Target, a FeoA-like domain-containing ferrous iron transporter protein from Clostridia: MSHVFSLAKLKIGQIGEIVELKENGKTTIMSEKLGIAKGMSVIVLQQAVDWLVQIGSSQITLSKEMLNNIQVKEANI

Starting nanobody: QVQLQESGGGLVQAGGSLRLSCAASGSISSNYVMTWYRQAPGKQREWVATMLANGRTNYASSVEGRFTLSRDNAKNTVYLQMNSLKPEDTAVYYCNLLQDNKPYWGQGTQVTVSS

This is the structural model for those sequences.
């Protein structure tokens, strides 16, 4: 539960909870335009060159850099 | 809005098999996530396996190769086939449906694996 790690380490279908978004221009866009926020559930759908993830009800394509800017813990839902 | 009913638990000898069912009723979205968790006495709830609405699955390393998810869309039911069971698999197994960031839980079903 208290173990925090990069979204890049979440397995397909494993549910994470966003605990931190590293501050930069891209995470500001994710927060403001896409509604991505601390406390939301995240699920990895595909691990291609860019990853497809589901956050809340939105499906979003993230680069490796963006994955590493999102810190998660295993979801306690 | 959504109700889940687990079934299929029981007592089994080590090396045996069980199939758990999680039947869902109510309003189910196209982007749901169905997850099996388990909890042994005195331990934290542990992720076991997840099935996505598109049919993709993933498993905790402790069960990979032994447990298999499948589903019957006509019955709105997801199955967990548990093979090569070990005493360490003894726990109450819970299904969870996550849709639109809202979790729904079943009541749990006891699985006991004797040595």

The target site spans strand residues Ile15, Met40, Ser41, Ile43 to Gln46, Leu52, Gln54 and Gln59, and loop residues Ile12, Gly13, Gly56, Ser57 and Ile77. Numbering is sequential, not by an antibody scheme. All structures and outcomes here are computed, not measured.

Each round swaps binder residues in the current lead, and only improvements are carried forward. The first lead is the starting nanobody, which has no reliable modelled pose.

## Round 1

Problem: Is Thr50Val, in CDR2, predicted to bind the target worse?

Solution: Yes, worse. Valine replaces threonine's hydroxyl with a methyl, but neither design docks convincingly, so contacts cannot explain the drop.

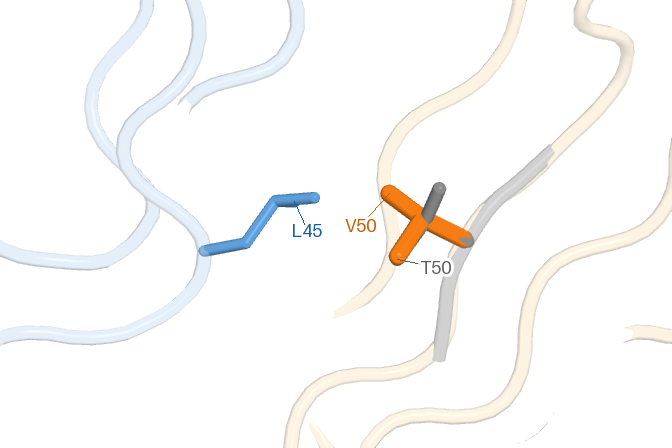
Thr50Val near target Leu45, with the old binder laid onto the new pose (old side chain gray, new orange, target blue). In every panel, a dashed line is a polar contact in that particular model; some don't hold up in repeat predictions, and the text doesn't count them.

## Round 2

Problem: Does Leu52Glu/Asn58Glu reduce predicted affinity?

Solution: Yes, it seems to decrease. CDR2 gains negative charge and the pose stays uncertain, leaving no contacts to interpret.

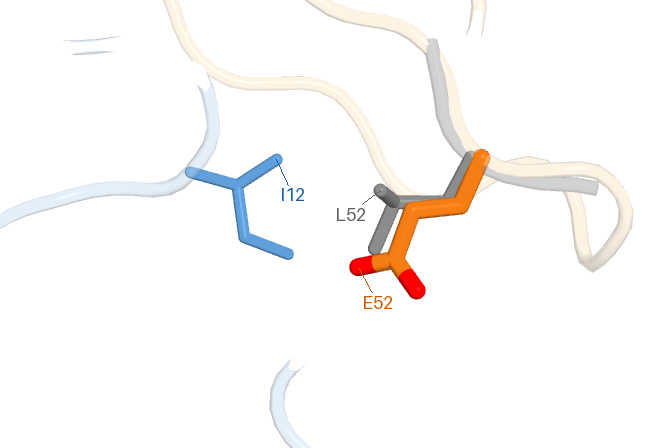
Leu52Glu near target Ile12, with the old binder laid onto the new pose.

## Round 3

Problem: Which better describes Thr50Tyr in the model: a stronger binder than the current lead, or a weaker one?

Solution: A much stronger one, and it becomes the lead. A credible pose emerges, with Tyr50 packing against target Leu45 and hydrogen bonding to its backbone. A long ring tipped with a hydroxyl seems to suit a strand offering both greasy side chains and polar backbone.

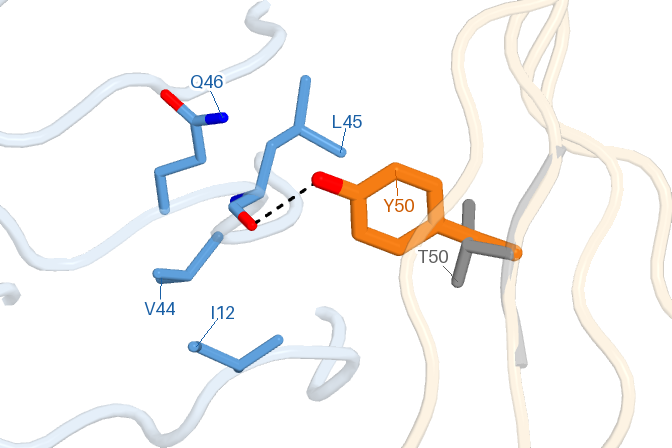
Thr50Tyr beside target Val44, Leu45 and Gln46, with the old binder laid onto the new pose.

## Round 4

Problem: Does Val33Ile, in CDR1, cost any predicted binding?

Solution: Yes, binding is lost. Valine rests against target Ile43 and Gln54, while isoleucine keeps only Gln54. The extra carbon may spoil a close fit.

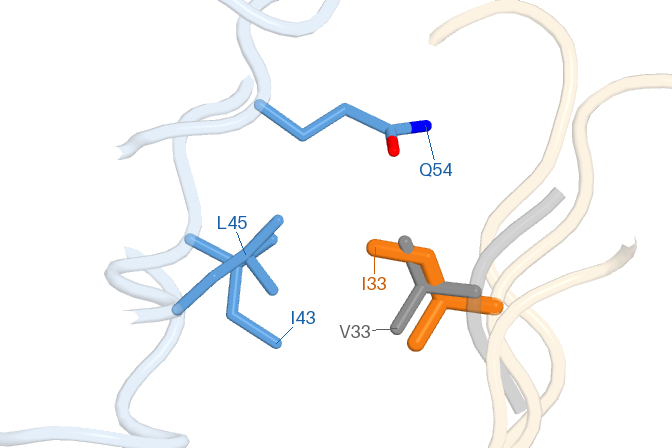
Val33Ile among target Ile43, Leu45 and Gln54.

## Round 5

Problem: Is Tyr50Leu/Pro103Leu modelled as stronger or weaker than the current lead?

Solution: Weaker. Leu50 still packs on target Leu45 but cannot hydrogen bond to it. In CDR3, Leu103 leans on target Ile15, which proline only grazes. Binder Asn101 meets target Gly56 but loses its backbone bond to Ser41, and binder Asn31 leaves target Ser57. The added packing apparently cannot offset these losses.

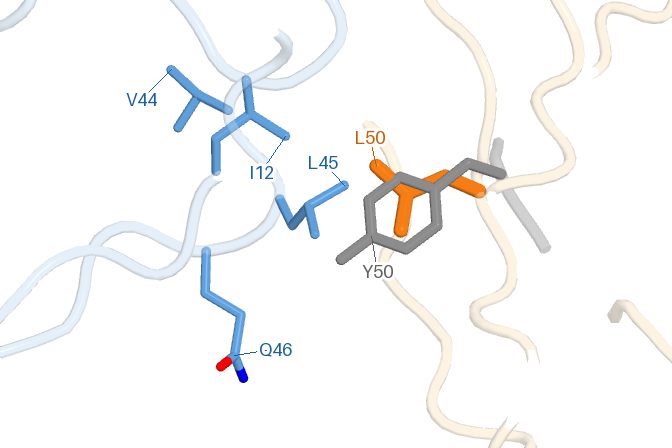
Tyr50Leu beside target Val44, Leu45 and Gln46.

## Round 6

Problem: After Val33Ile/Tyr50Thr, does predicted binding go down?

Solution: Yes, steeply, and no dependable pose remains. Val33Ile alone keeps a pose, so losing tyrosine's hold on target Leu45 probably does much of the damage.

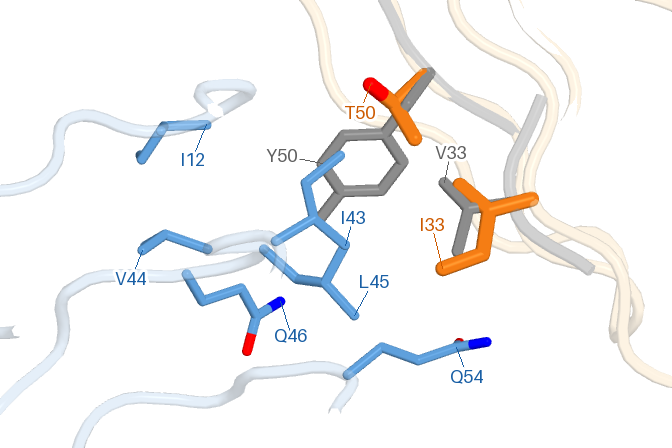
Val33Ile/Tyr50Thr near target Ile43, Leu45 and Gln54, with the variant laid onto the earlier pose.

## Round 7

Problem: Is Tyr50Asp/Arg56Gly expected to bind worse?

Solution: Yes, far worse, with no settled pose. Binder Arg56 only brushes target Gln46 and Leu52, so the likelier cause is a short, charged aspartate replacing the ring against target Leu45, though neither swap is tested alone.

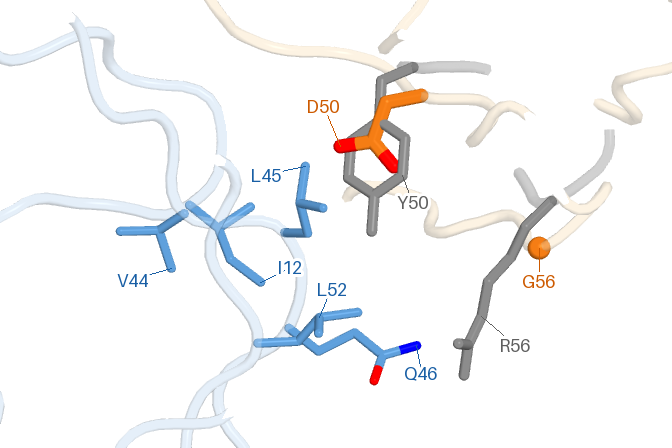
Tyr50Asp/Arg56Gly near target Leu45, Gln46 and Leu52.

## Round 8

Problem: Does Leu98Val, in CDR3, reduce computed affinity?

Solution: Yes, it seems to fall sharply, and the pose becomes unreliable. Leucine packs against target Ile43; valine is also hydrophobic but perhaps too short to reach.

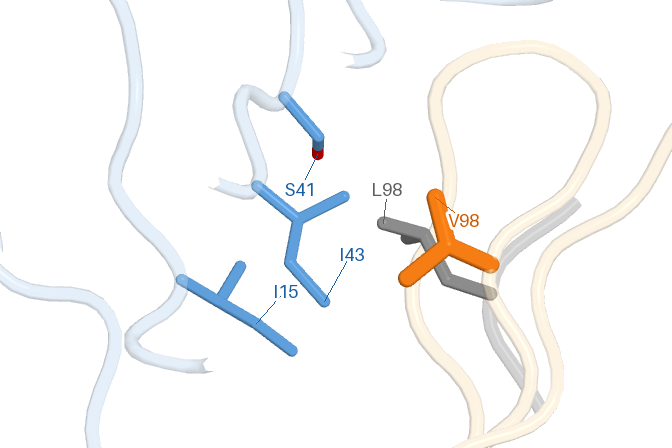
Leu98Val near target Ile15, Ser41 and Ile43.

## Round 9

Problem: Which describes Thr35Ser/Leu98Thr in the prediction: a stronger binder or a weaker one?

Solution: A much weaker one, without a credible pose. Binder Thr35, in CDR1, only skims target Ile43, whereas Leu98 packs against it. Threonine at 98 may fall short as valine does, though Ser35 could contribute.

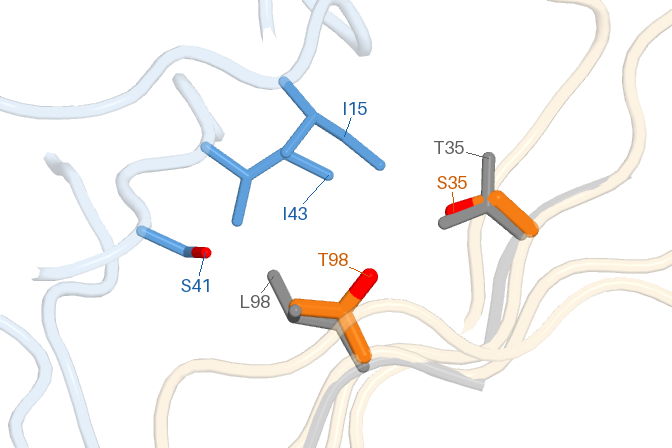
Thr35Ser/Leu98Thr near target Ile15, Ser41 and Ile43.

## Round 10

Problem: Does Asn58Lys cost any modelled binding?

Solution: No, binding holds, and the lead stays. Asparagine's hydrogen bond to the backbone of target Leu45 gives way to light contact with Ile12 and Leu45, suggesting that bond is dispensable.

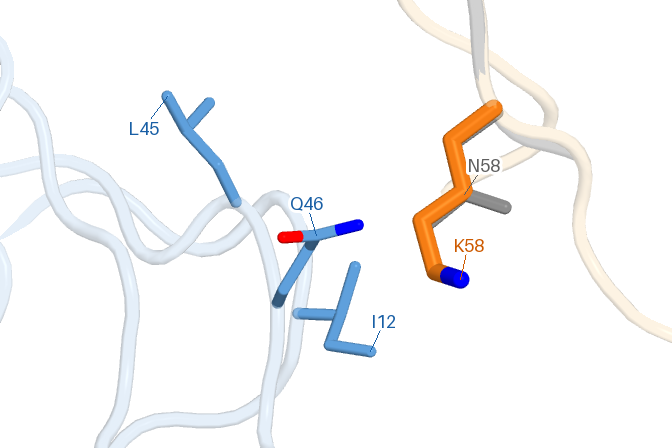
Asn58Lys near target Ile12, Leu45 and Gln46.

## Round 11

Problem: Is Val33Pro/Leu98Phe predicted to be stronger or weaker than the current lead?

Solution: Much weaker. Phe98 spreads across target Ile15, Ser41 and Ile43, and binder Tyr32 reaches target Ser57. However, Pro33 keeps target Gln54 without Ile43, and binder Asn101 loses its backbone bond to target Ser41. Either a stiffer CDR1 or the bulky ring could be responsible.

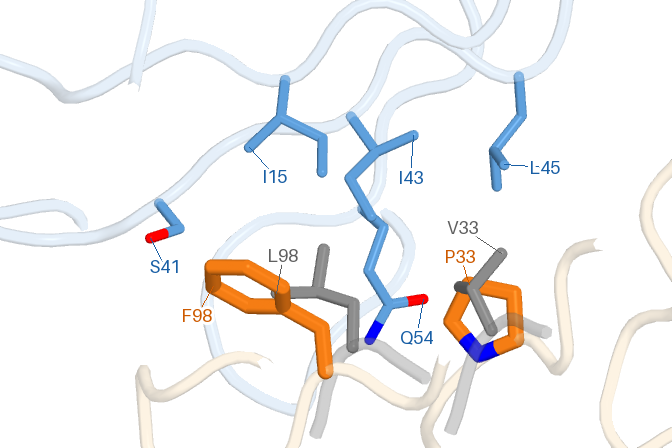
Val33Pro/Leu98Phe among target Ile15, Ser41, Ile43 and Gln54.

## Round 12

Problem: After Val33Tyr, does computed binding go down?

Solution: Yes, a long way, and the model cannot place the binder reliably. Tyrosine is probably too large for valine's spot against target Ile43 and Gln54.

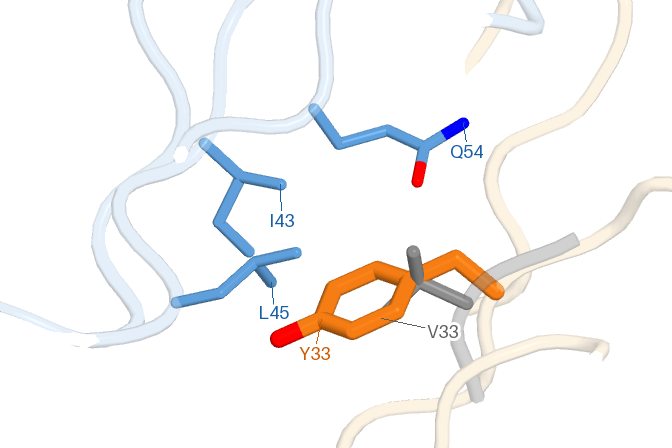
Val33Tyr near target Ile43, Leu45 and Gln54.

## Round 13

Problem: Is Asn31Thr/Asn101Trp predicted to bind worse?

Solution: No, about equally, so the lead stands. In CDR1, Thr31 retains asparagine's backbone bond to target Gln54 and its packing on Ser57. Trp101 gives up side-chain bonds to the target backbone at Ser41 and Gly56, but still packs on Met40 and bonds to Ser41 through its own backbone. Reliance on backbone may explain the tolerance.

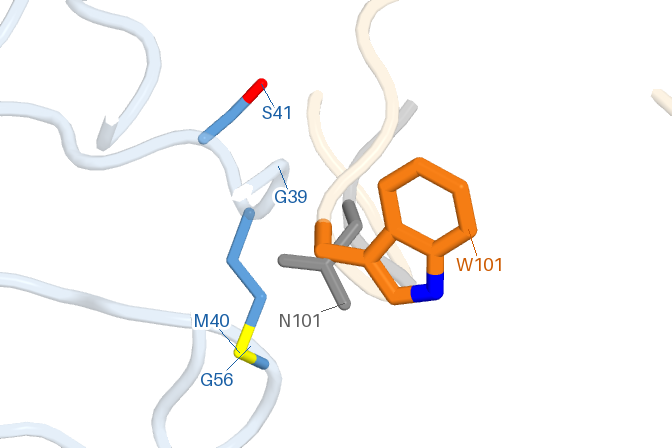
Asn101Trp beside target Met40, Ser41 and Gly56.

## Round 14

Problem: Does Leu52Tyr reduce predicted affinity?

Solution: Yes, it seems to plunge, leaving no trustworthy pose. The binder's Leu52 packs on target Leu45, where a long, rigid ring may not fit.

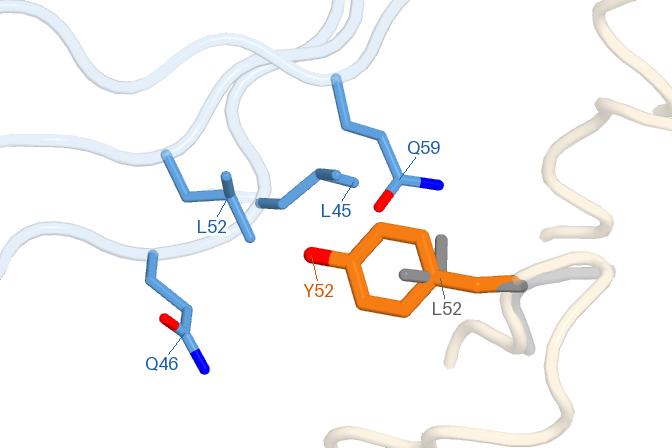
Leu52Tyr near target Leu45, Gln46 and Gln59, with the variant laid onto the earlier pose.

## Round 15

Problem: Which describes Tyr32Phe, in CDR1, as modelled: a stronger binder or a weaker one?

Solution: Neither; it is equivalent and is not kept. Both rings merely graze target Gln54, so the hydroxyl appears to matter little.

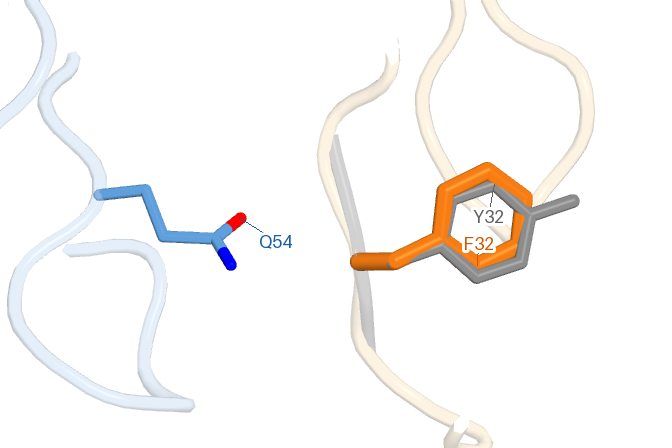
Tyr32Phe near target Gln54.

## Round 16

Problem: Does Asn31Gly cost any predicted binding?

Solution: No, it gains binding and becomes the lead. Glycine drops the packing on target Ser57 but keeps the backbone bond to Gln54. Binder Leu52 now packs on target Gln59, and binder Leu98 on target Ser41. Glycine's small size and flexibility may let the loops settle closer.

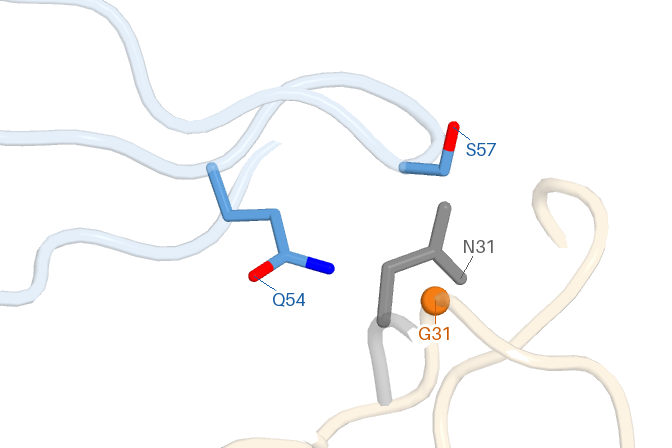
Asn31Gly beside target Gln54 and Ser57.

## Round 17

Problem: Is Asn58Trp/Pro103His computed to be stronger or weaker than the current lead?

Solution: Stronger, and both swaps are kept. In this lead, Asn58 and Pro103 make only glancing contact with target Leu45 and Ile15, respectively. Trp58 covers target Leu45, Gln46 and Leu52, while His103 packs on target Ile15 and Ile77 and hydrogen bonds to Ser41.

Binder Tyr50 trades its bond to the target's Leu45 backbone for one to Gly13 and adds packing on Ile43. Binder Arg45 bonds to the target's Ile77 backbone. Binder Arg56 loses a bond to target Gln46, and binder Leu98 leaves target Ile15. The new rings plausibly cover underused surface, but their shares cannot be separated.

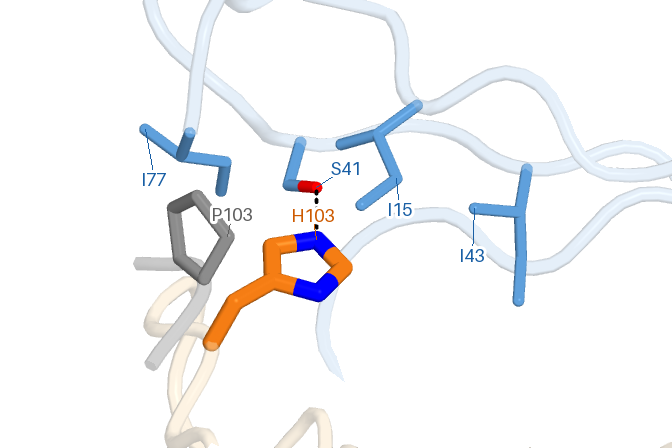
Pro103His among target Ile15, Ser41, Ile43 and Ile77.

## What this target wants

The best design carries Asn31Gly/Thr50Tyr/Asn58Trp/Pro103His and is predicted to bind far better than the start, with a confidently modelled interface.

Final nanobody: QVQLQESGGGLVQAGGSLRLSCAASGSISSGYVMTWYRQAPGKQREWVAYMLANGRTWYASSVEGRFTLSRDNAKNTVYLQMNSLKPEDTAVYYCNLLQDNKHYWGQGTQVTVSS

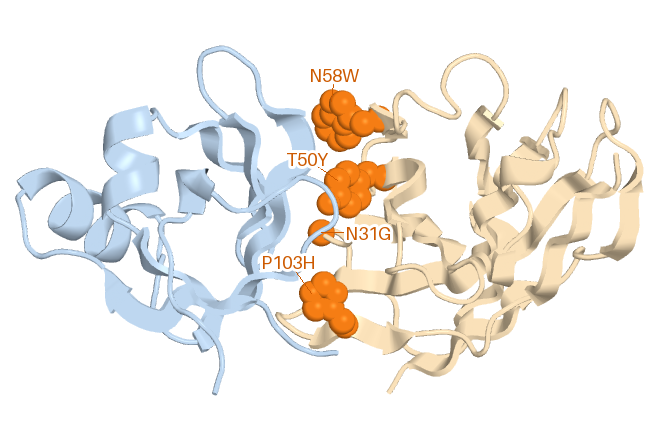
The final complex, with the target pale blue, the binder pale orange and side chains that differ from the start as orange spheres.

The predictions favor covering target Ile43 and Leu45 with hydrophobic side chains while hydrogen bonding to nearby backbone. Binder Tyr50 does both, finally bonding to target Gly13 and Val44. Around it, they favor a compact valine at binder position 33, leucines at 52 and 98, glycine at 31, and tryptophan at 58 paired with histidine at 103.

The binder's framework also takes part: Tyr37 and Trp47 meet the target's Ile12–Gly13 loop, Arg45 bonds to target Ile77, and Trp105 packs on target Ile15 and Ile77. Binder positions 32 and 101 appear tolerant of the swaps tried.

The predictions argue against replacing Tyr50, enlarging Val33 or the binder's Leu52, and shortening Leu98. Extra contacts alone are not enough: they favor side chains sized to their spot.